Substitutions in a nanobody against a bacterial head-tail adaptor protein

Target sequence: MKAKFEEFNDGIADVCNVNGEDRLERVKTGLRFGNENVGITRHYAAQAADTRVDRVIHILRQQDIKPHQVVVIEGEQYDIDKADHIKDTLPPITKLSLIKFEKHKERDFA

Starting nanobody: QVQLQESGGGLVQAGGSLRLSCAASGNISGLDVMGWYRQAPGKEREFVAAILRSGETDYADSVKGRFTISRDNAKNTVYLQMNSLKPEDTAVYYCASGREGYWGQGTQVTVSS

Predicted structure:
């Protein structure tokens, strides 16, 4: 068996729900993440004009994370475009495709 | 070059408990994830549990609530506390870590009914 283990050394992310008053409530905090290569994906998204994925990260598997929860990294807010739960990695991971909110669209915390 | 050494396996009756240990040595700076996998005869190796240096954990559904992974970062050792053992938990348990995919030699756990 020769498989590369994933690493989670690129930063810390929080996951938030958007509540009924359009405010963020943290539901997961302090999740370590690793960066994924987003360069080619970002290029194609810009050409499509409909969707732009600004970053892709992986975290230790969190099967309850859903699209359109909000990820906070270093104070920046990101929409979760897609959450892919991958079991055949070492260890299992969740990949999060993230779209950065513009400042005027960012939410206050509850 | 990382060496992983498991210990704590053995024979135990169903409903019993065992605690596995995995000590890491060698060039261990930069190790983040450590985990346990198991392989029963004739089956594929399967994920059991993982723990990050931060203390974050994940478990296979089949062991959640019964098994607890922990680590002592000062000793570079990870533990697997296995409670309420069932015959289907019988397997060779492997410790694993590192970006290069370091594995221990395995420790046998046998749960008799």

Residues are numbered sequentially along each chain, not by an antibody scheme. Every structure here is computed, and every effect on binding is a prediction rather than a measurement.

The site combines the target's N-terminal loop around F5 to N9, strand residues L31, R32 and L60, and loops carrying R61 and L90 to P92. At the start, the nanobody's CDR1 and CDR3 meet the N-terminal loop, CDR2 lies along the strand residues and target R61, and framework Y37 and F47 rest against target L90 and P92. All substitutions are in the binder, and each round is compared with the running best, initially the starting nanobody.

Problem. Can V33L, in CDR1, be regarded as beneficial for engaging the target?

Solution. No, it is predicted to be highly detrimental. V33 nestles against target F5 and P91, whereas the leucine variant cannot be placed with confidence. Leucine is just as hydrophobic but longer, which suggests a space with little room to spare.

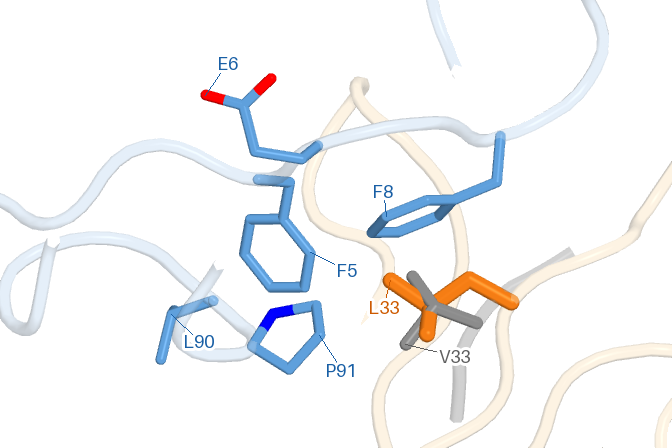
V33L near target F5, F8 and P91, with the old side chain gray, the new one orange and target residues blue. Throughout, dashed lines are the polar contacts of just the one model drawn; some don't hold up in repeat predictions, and the text doesn't count them.

Problem. Is there any binding penalty from G30W, in CDR1?

Solution. None is predicted, and no bonus either. Binder G30 only grazes target N9, and tryptophan finds no lasting partner. A large hydrophobic ring presumably earns nothing without a surface to cover. The starting design stays.

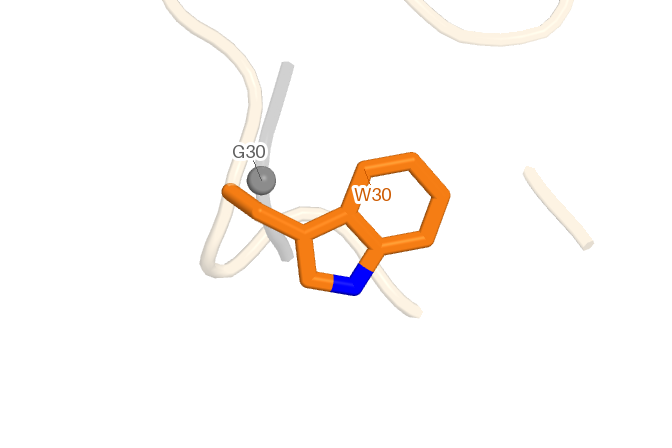
G30W, with no target residue close enough to be drawn.

Problem. Is L52N, in CDR2, likely to strengthen binding?

Solution. No, the prediction is about neutral. L52 lies against target F8, R32 and L60, while asparagine keeps only the last. Binder E56 loses its hydrogen bond to the target, but V33 picks up target F8 and S54 bonds to the backbone of target T29. Gains and losses may cancel, and leucine stays.

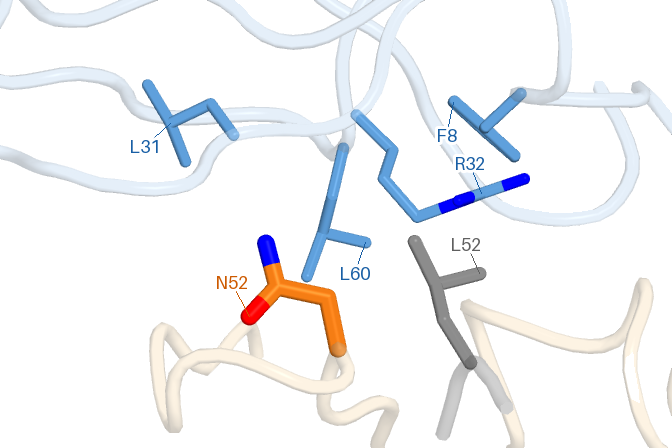
L52N beside target F8, R32 and L60.

Problem. S97W with G101F, both in CDR3, would impair recognition of the target. True?

Solution. True, predicted recognition is severely impaired. Both small residues skim target F5, and G101 also skims target A3. With two aromatic rings in their place, no reliable pose emerges. Crowding is plausible, though this round cannot separate the two.

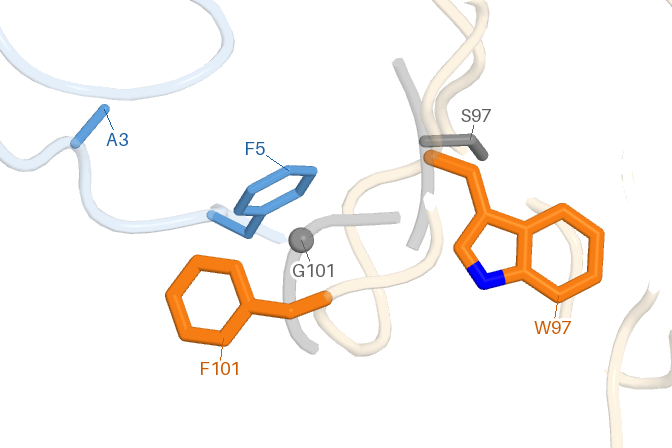
S97W and G101F near target A3 and F5.

Problem. Should we prioritize G101F alone when choosing binders to make?

Solution. No, predicted binding falls steeply. Phenylalanine turns glycine's glancing touch into real contact with target A3, yet this substitution is damaging even without S97W. The contacts do not explain why; perhaps CDR3 needs glycine's backbone freedom.

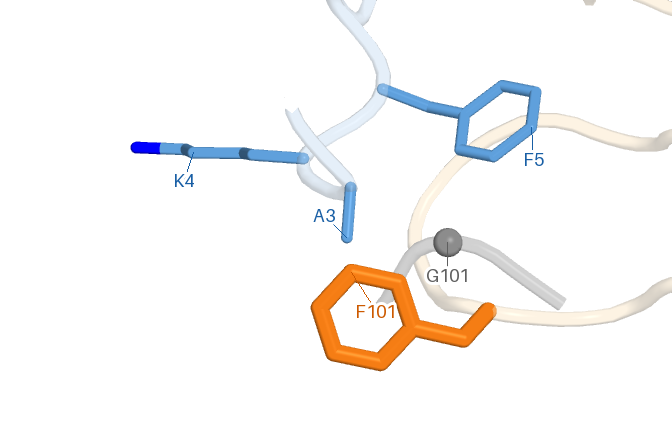
G101F beside target A3, K4 and F5.

Problem. Is the interaction likely to be reinforced by E56F, in CDR2?

Solution. No, it is predicted to be undermined. E56 rests on target L31 and hydrogen-bonds to the backbone of target R32. Phenylalanine spreads over target T29, G30 and L31 but cannot make that bond, and binder A50 and S54 lose contacts too. The extra surface seems a poor trade for a polar anchor.

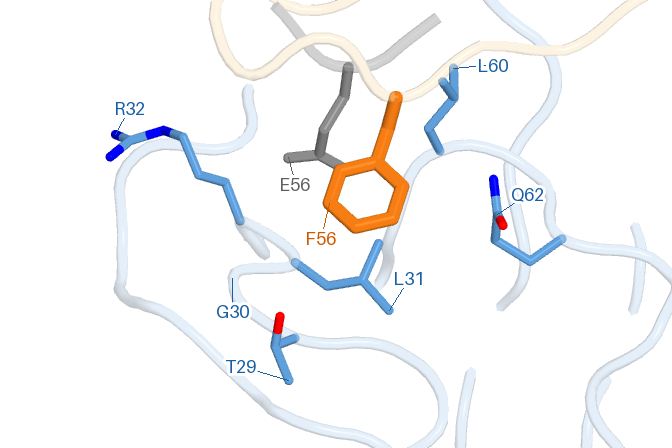
E56F near target T29, G30, L31 and R32.

Problem. Can D32N, in CDR1, be regarded as beneficial?

Solution. Yes, it is predicted to be beneficial, and it becomes the running best. D32 hydrogen-bonds to the backbone of target F8, touches target N9 and forms a salt bridge with target R32. Asparagine keeps only the first of these, but the backbones of binder residues 32 and 33 now bond to target E7, and that of binder G30 to target N9. Removing a negative charge may let CDR1 settle against this acidic loop.

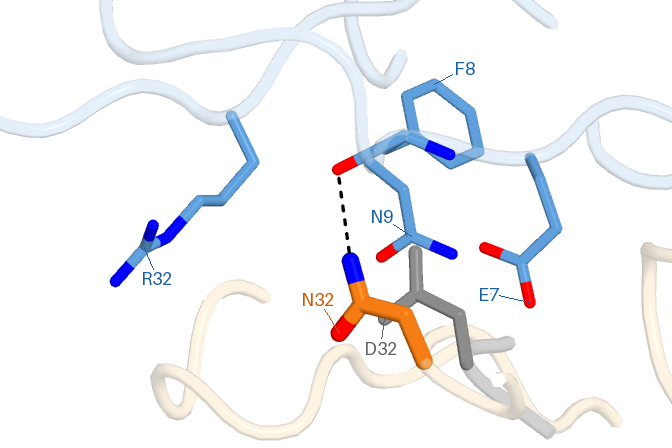
D32N among target E7, F8, N9 and R32.

Problem. Does L31K, in CDR1, carry any binding penalty?

Solution. Yes, a heavy one is predicted. Binder L31 hardly reaches target E7, and although lysine might seem a natural partner for glutamate, the variant has no trustworthy pose. The contacts leave this unexplained; the leucine may support CDR1's own shape.

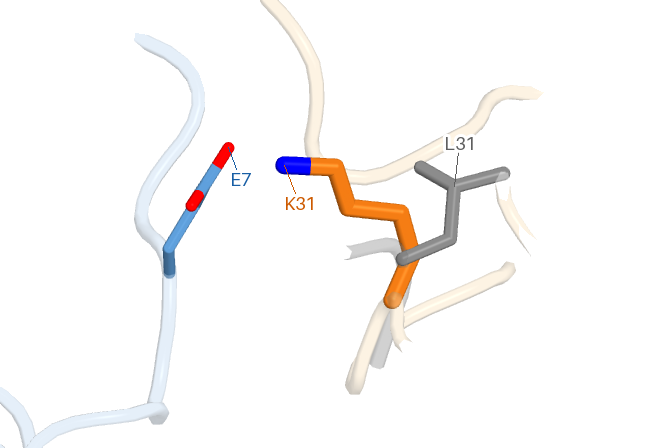
L31K near target E7.

Problem. Is R99K, in CDR3, likely to strengthen binding?

Solution. Yes, stronger binding is predicted, and K99 joins N32 in the running best. Arginine and lysine both lie against target E7, so the contacts show no clear cause. Lysine keeps a positive charge beside the acidic loop, and later models show it forming a salt bridge with target E6.

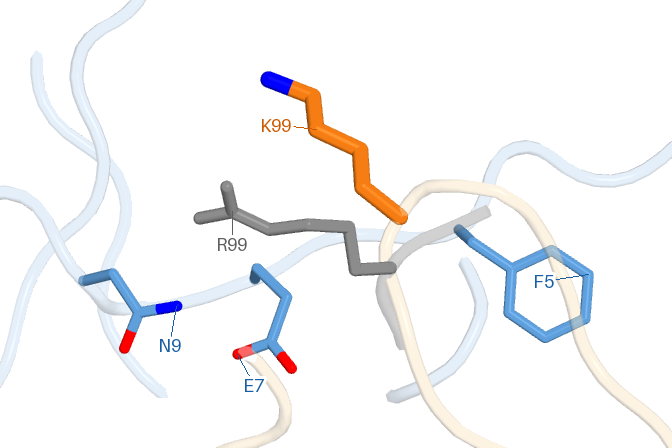
R99K near target F5, E7 and N9.

Problem. L52R with E56R, both in CDR2, would impair recognition. True?

Solution. True, the predicted impairment is severe. L52's packing on target F8, R32 and L60 and E56's hydrogen bond give way to a complex that cannot be confidently modelled. Two new positive charges near target R32 could be repelled, but neither substitution is tested alone.

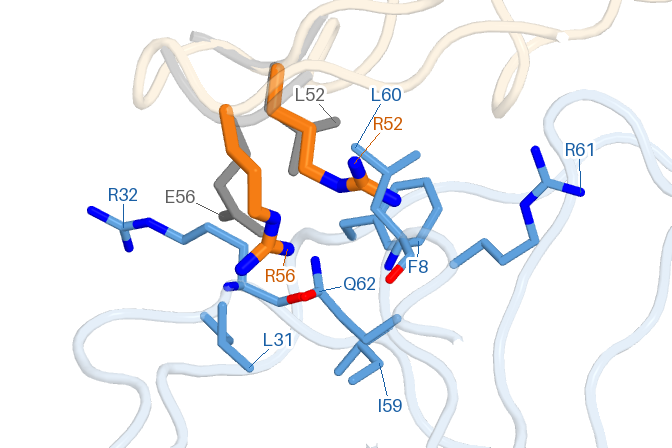
L52R and E56R laid onto the earlier design's pose, near target F8, R32, L60 and R61.

Problem. Should we prioritize N32Q, in CDR1?

Solution. No, predicted binding drops sharply. N32's bonds to target E7 and F8 vanish, and glutamine merely brushes target N9 and R32. Binder G30 and V33 lose their backbone bonds as well. The amide is the same, so one extra methylene seems enough to unseat the loop.

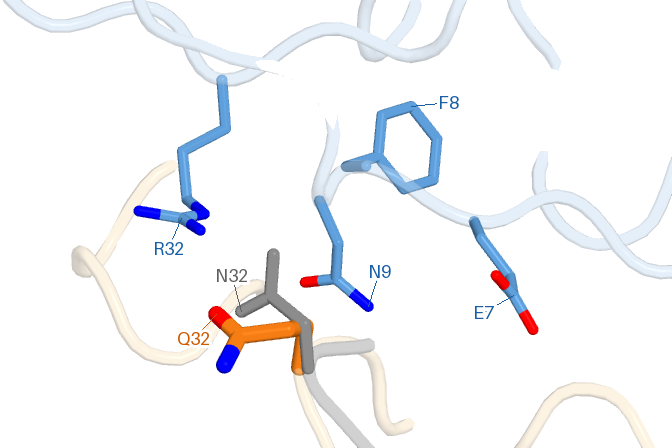
N32Q among target E7, F8, N9 and R32.

Problem. Is the interaction likely to be reinforced by S54D with Y59I, both in CDR2?

Solution. Yes, it is predicted to be reinforced, and both enter the running best. S54 only grazes target R32, whereas aspartate forms a salt bridge with it. Isoleucine keeps tyrosine's backbone hydrogen bond to target R61, and binder D61 gains a salt bridge to that arginine. Charge pairing is an appealing explanation, but the credit cannot be divided between the substitutions.

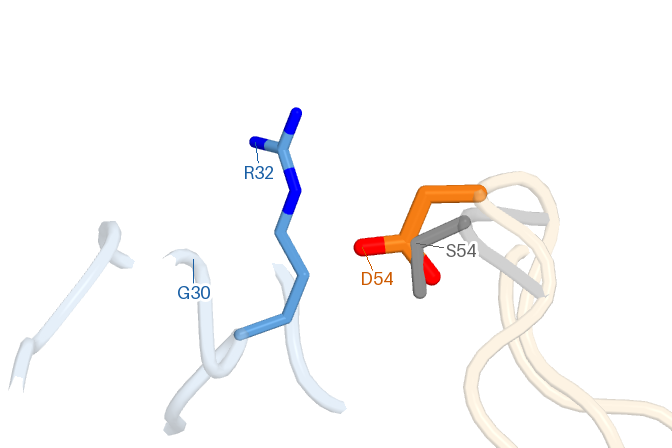
S54D near target G30 and R32.

Problem. Can E56S, in CDR2, be regarded as beneficial?

Solution. No, it is predicted to be detrimental. Serine gives up glutamate's packing on target L31 and its bond to the backbone of target R32, and scarcely reaches target L60. Together with E56F, this suggests that the position needs both reach and a hydrogen-bond acceptor.

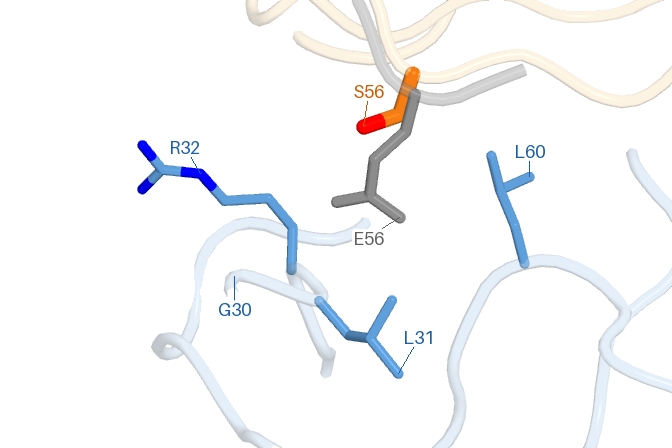
E56S near target L31, R32 and L60.

Problem. Is there any binding penalty from G30K, in CDR1?

Solution. Neither a penalty nor a bonus is predicted. Glycine and lysine make the same hydrogen bond to target N9 through their backbone. As with tryptophan earlier, the side chain appears to matter little, and glycine stays.

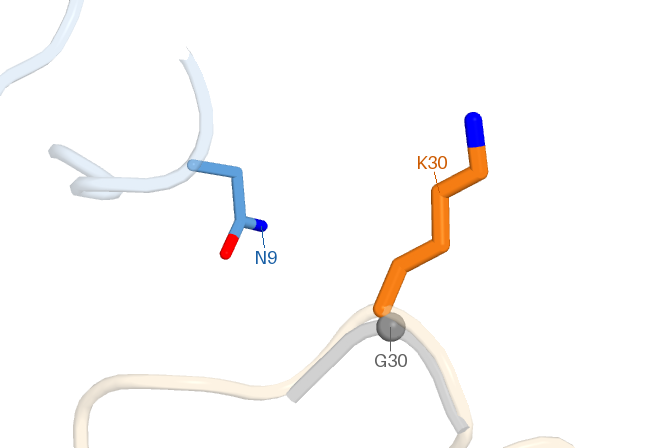
G30K beside target N9.

Problem. Is V33G in CDR1, with G101N in CDR3, likely to strengthen binding?

Solution. No, much weaker binding is predicted. V33 bonds to target E7 through its backbone and packs against target E7, F8 and P91, while G101 skims target F5. The variant has no dependable pose. Losing valine could leave a cavity, but G101N may also contribute, since both positions have already proved sensitive.

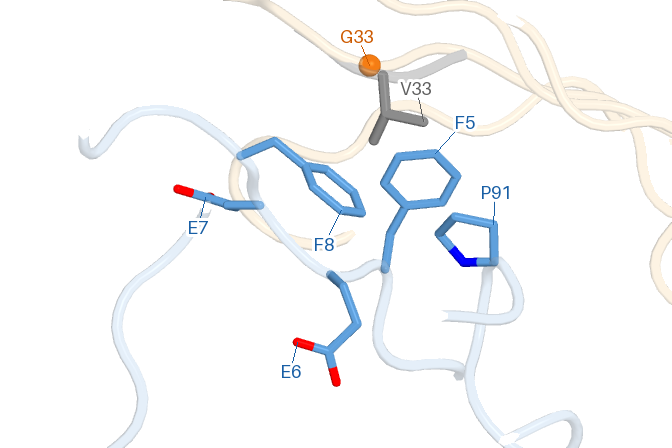
V33G near target F5, E7, F8 and P91.

Problem. L52G, in CDR2, would impair recognition. True?

Solution. True, predicted recognition is impaired. Glycine abandons leucine's contacts with target F8 and R32 and only just reaches target L60. The pose shifts: binder N32 now packs on target F8 and R32, and both N32 and V33 lose their backbone bonds to target E7. Since asparagine was tolerated in an earlier design, filling this space may matter more than being strictly hydrophobic.

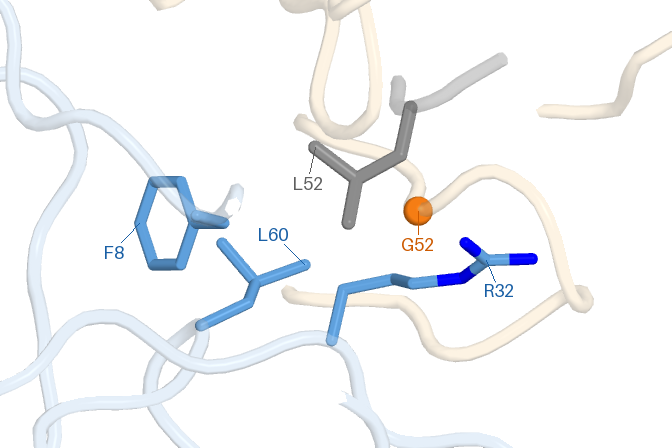
L52G beside target F8, R32 and L60.

Problem. Should we prioritize G30F in CDR1 with L52S in CDR2?

Solution. No, predicted binding falls a long way. Binder G30 bonds to target N9 and L52 covers target F8, R32 and L60, but the variant cannot be positioned reliably. Earlier rounds cast more suspicion on shrinking residue 52 than on enlarging residue 30, though neither substitution is isolated.

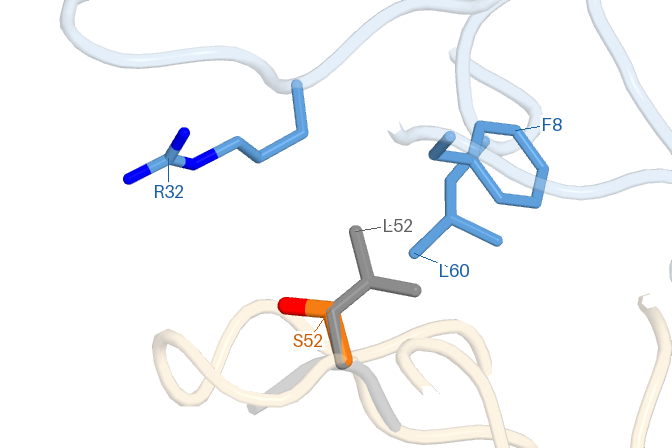
L52S laid onto the earlier design's pose, beside target F8, R32 and L60.

Problem. Is the interaction likely to be reinforced by A50F, in CDR2?

Solution. No, it is predicted to be badly undermined. Alanine sits against target P91, and phenylalanine adds target L90. Binder N32 and Y37 gain hydrogen bonds, but F47 loses target P91 and K99 loses its salt bridge with target E6. The ring may wedge into an already snug fit.

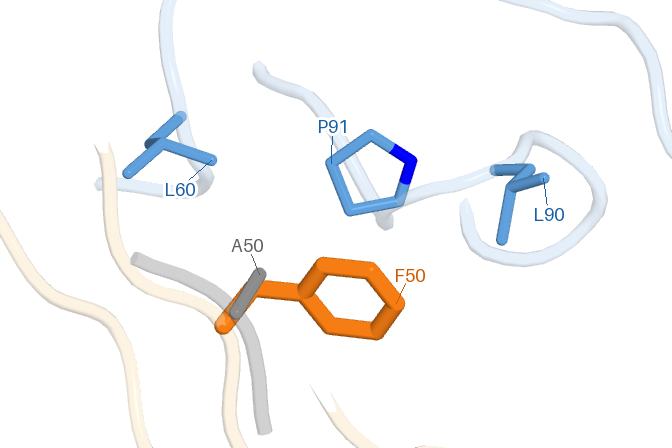
A50F near target L60, L90 and P91.

Problem. Can E56T with D58S, both in CDR2, be regarded as beneficial?

Solution. No, the pair is predicted to be highly detrimental. Threonine loses glutamate's hold on target L31 and R32, and serine trades aspartate's salt bridge with target R61 for contact with target L60. Binder D54 and D61 lose their salt bridges, and I59 its backbone bond. The polar network around both target arginines appears to unravel, though each substitution's share is unknown.

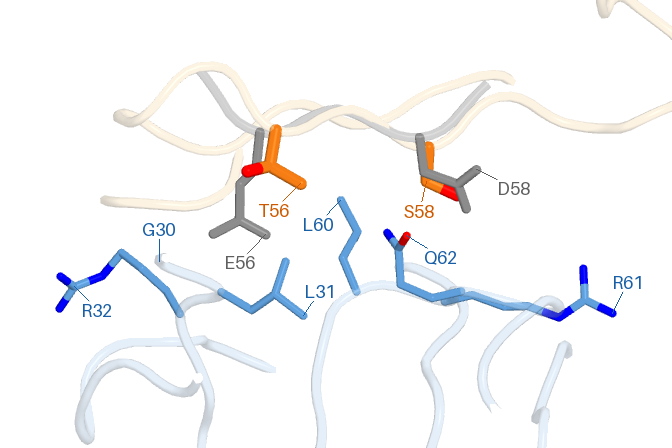
E56T and D58S near target L31, R32, L60 and R61.

The overall best design carries D32N, S54D, Y59I and R99K. Its modelled interface is confident, and it is predicted to bind far better than the start.

Final nanobody: QVQLQESGGGLVQAGGSLRLSCAASGNISGLNVMGWYRQAPGKEREFVAAILRDGETDIADSVKGRFTISRDNAKNTVYLQMNSLKPEDTAVYYCASGKEGYWGQGTQVTVSS

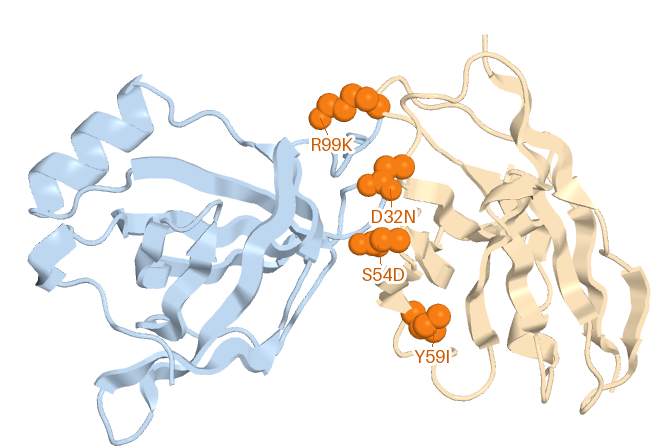
The whole final complex, with the target pale blue, the binder pale orange and side chains that differ from the start as orange spheres.

What, then, does this target want? Along its N-terminal loop, the predictions favor a CDR1 that lies close enough for backbone hydrogen bonds, with a short neutral amide at binder position 32 and valine at 33. They favor lysine at 99, beside target E6 and E7. Around target R32 and R61 they favor an acidic binder surface: glutamate at 56 to reach the target backbone, and aspartates at 54, 58 and 61, although those three are not tested individually.

Between these polar regions, the predictions favor a close fit, with a medium-sized residue such as leucine at binder position 52, alanine at 50, and framework Y37, F47 and W103 against target F5 and L90 to P92. Binder position 30 tolerates very different side chains without gain. The predictions argue against added bulk at binder positions 33, 50 and 101, glutamine at 32, lysine at 31, glycine at 52, and any change that strips acidic residues from the face meeting the target's arginines.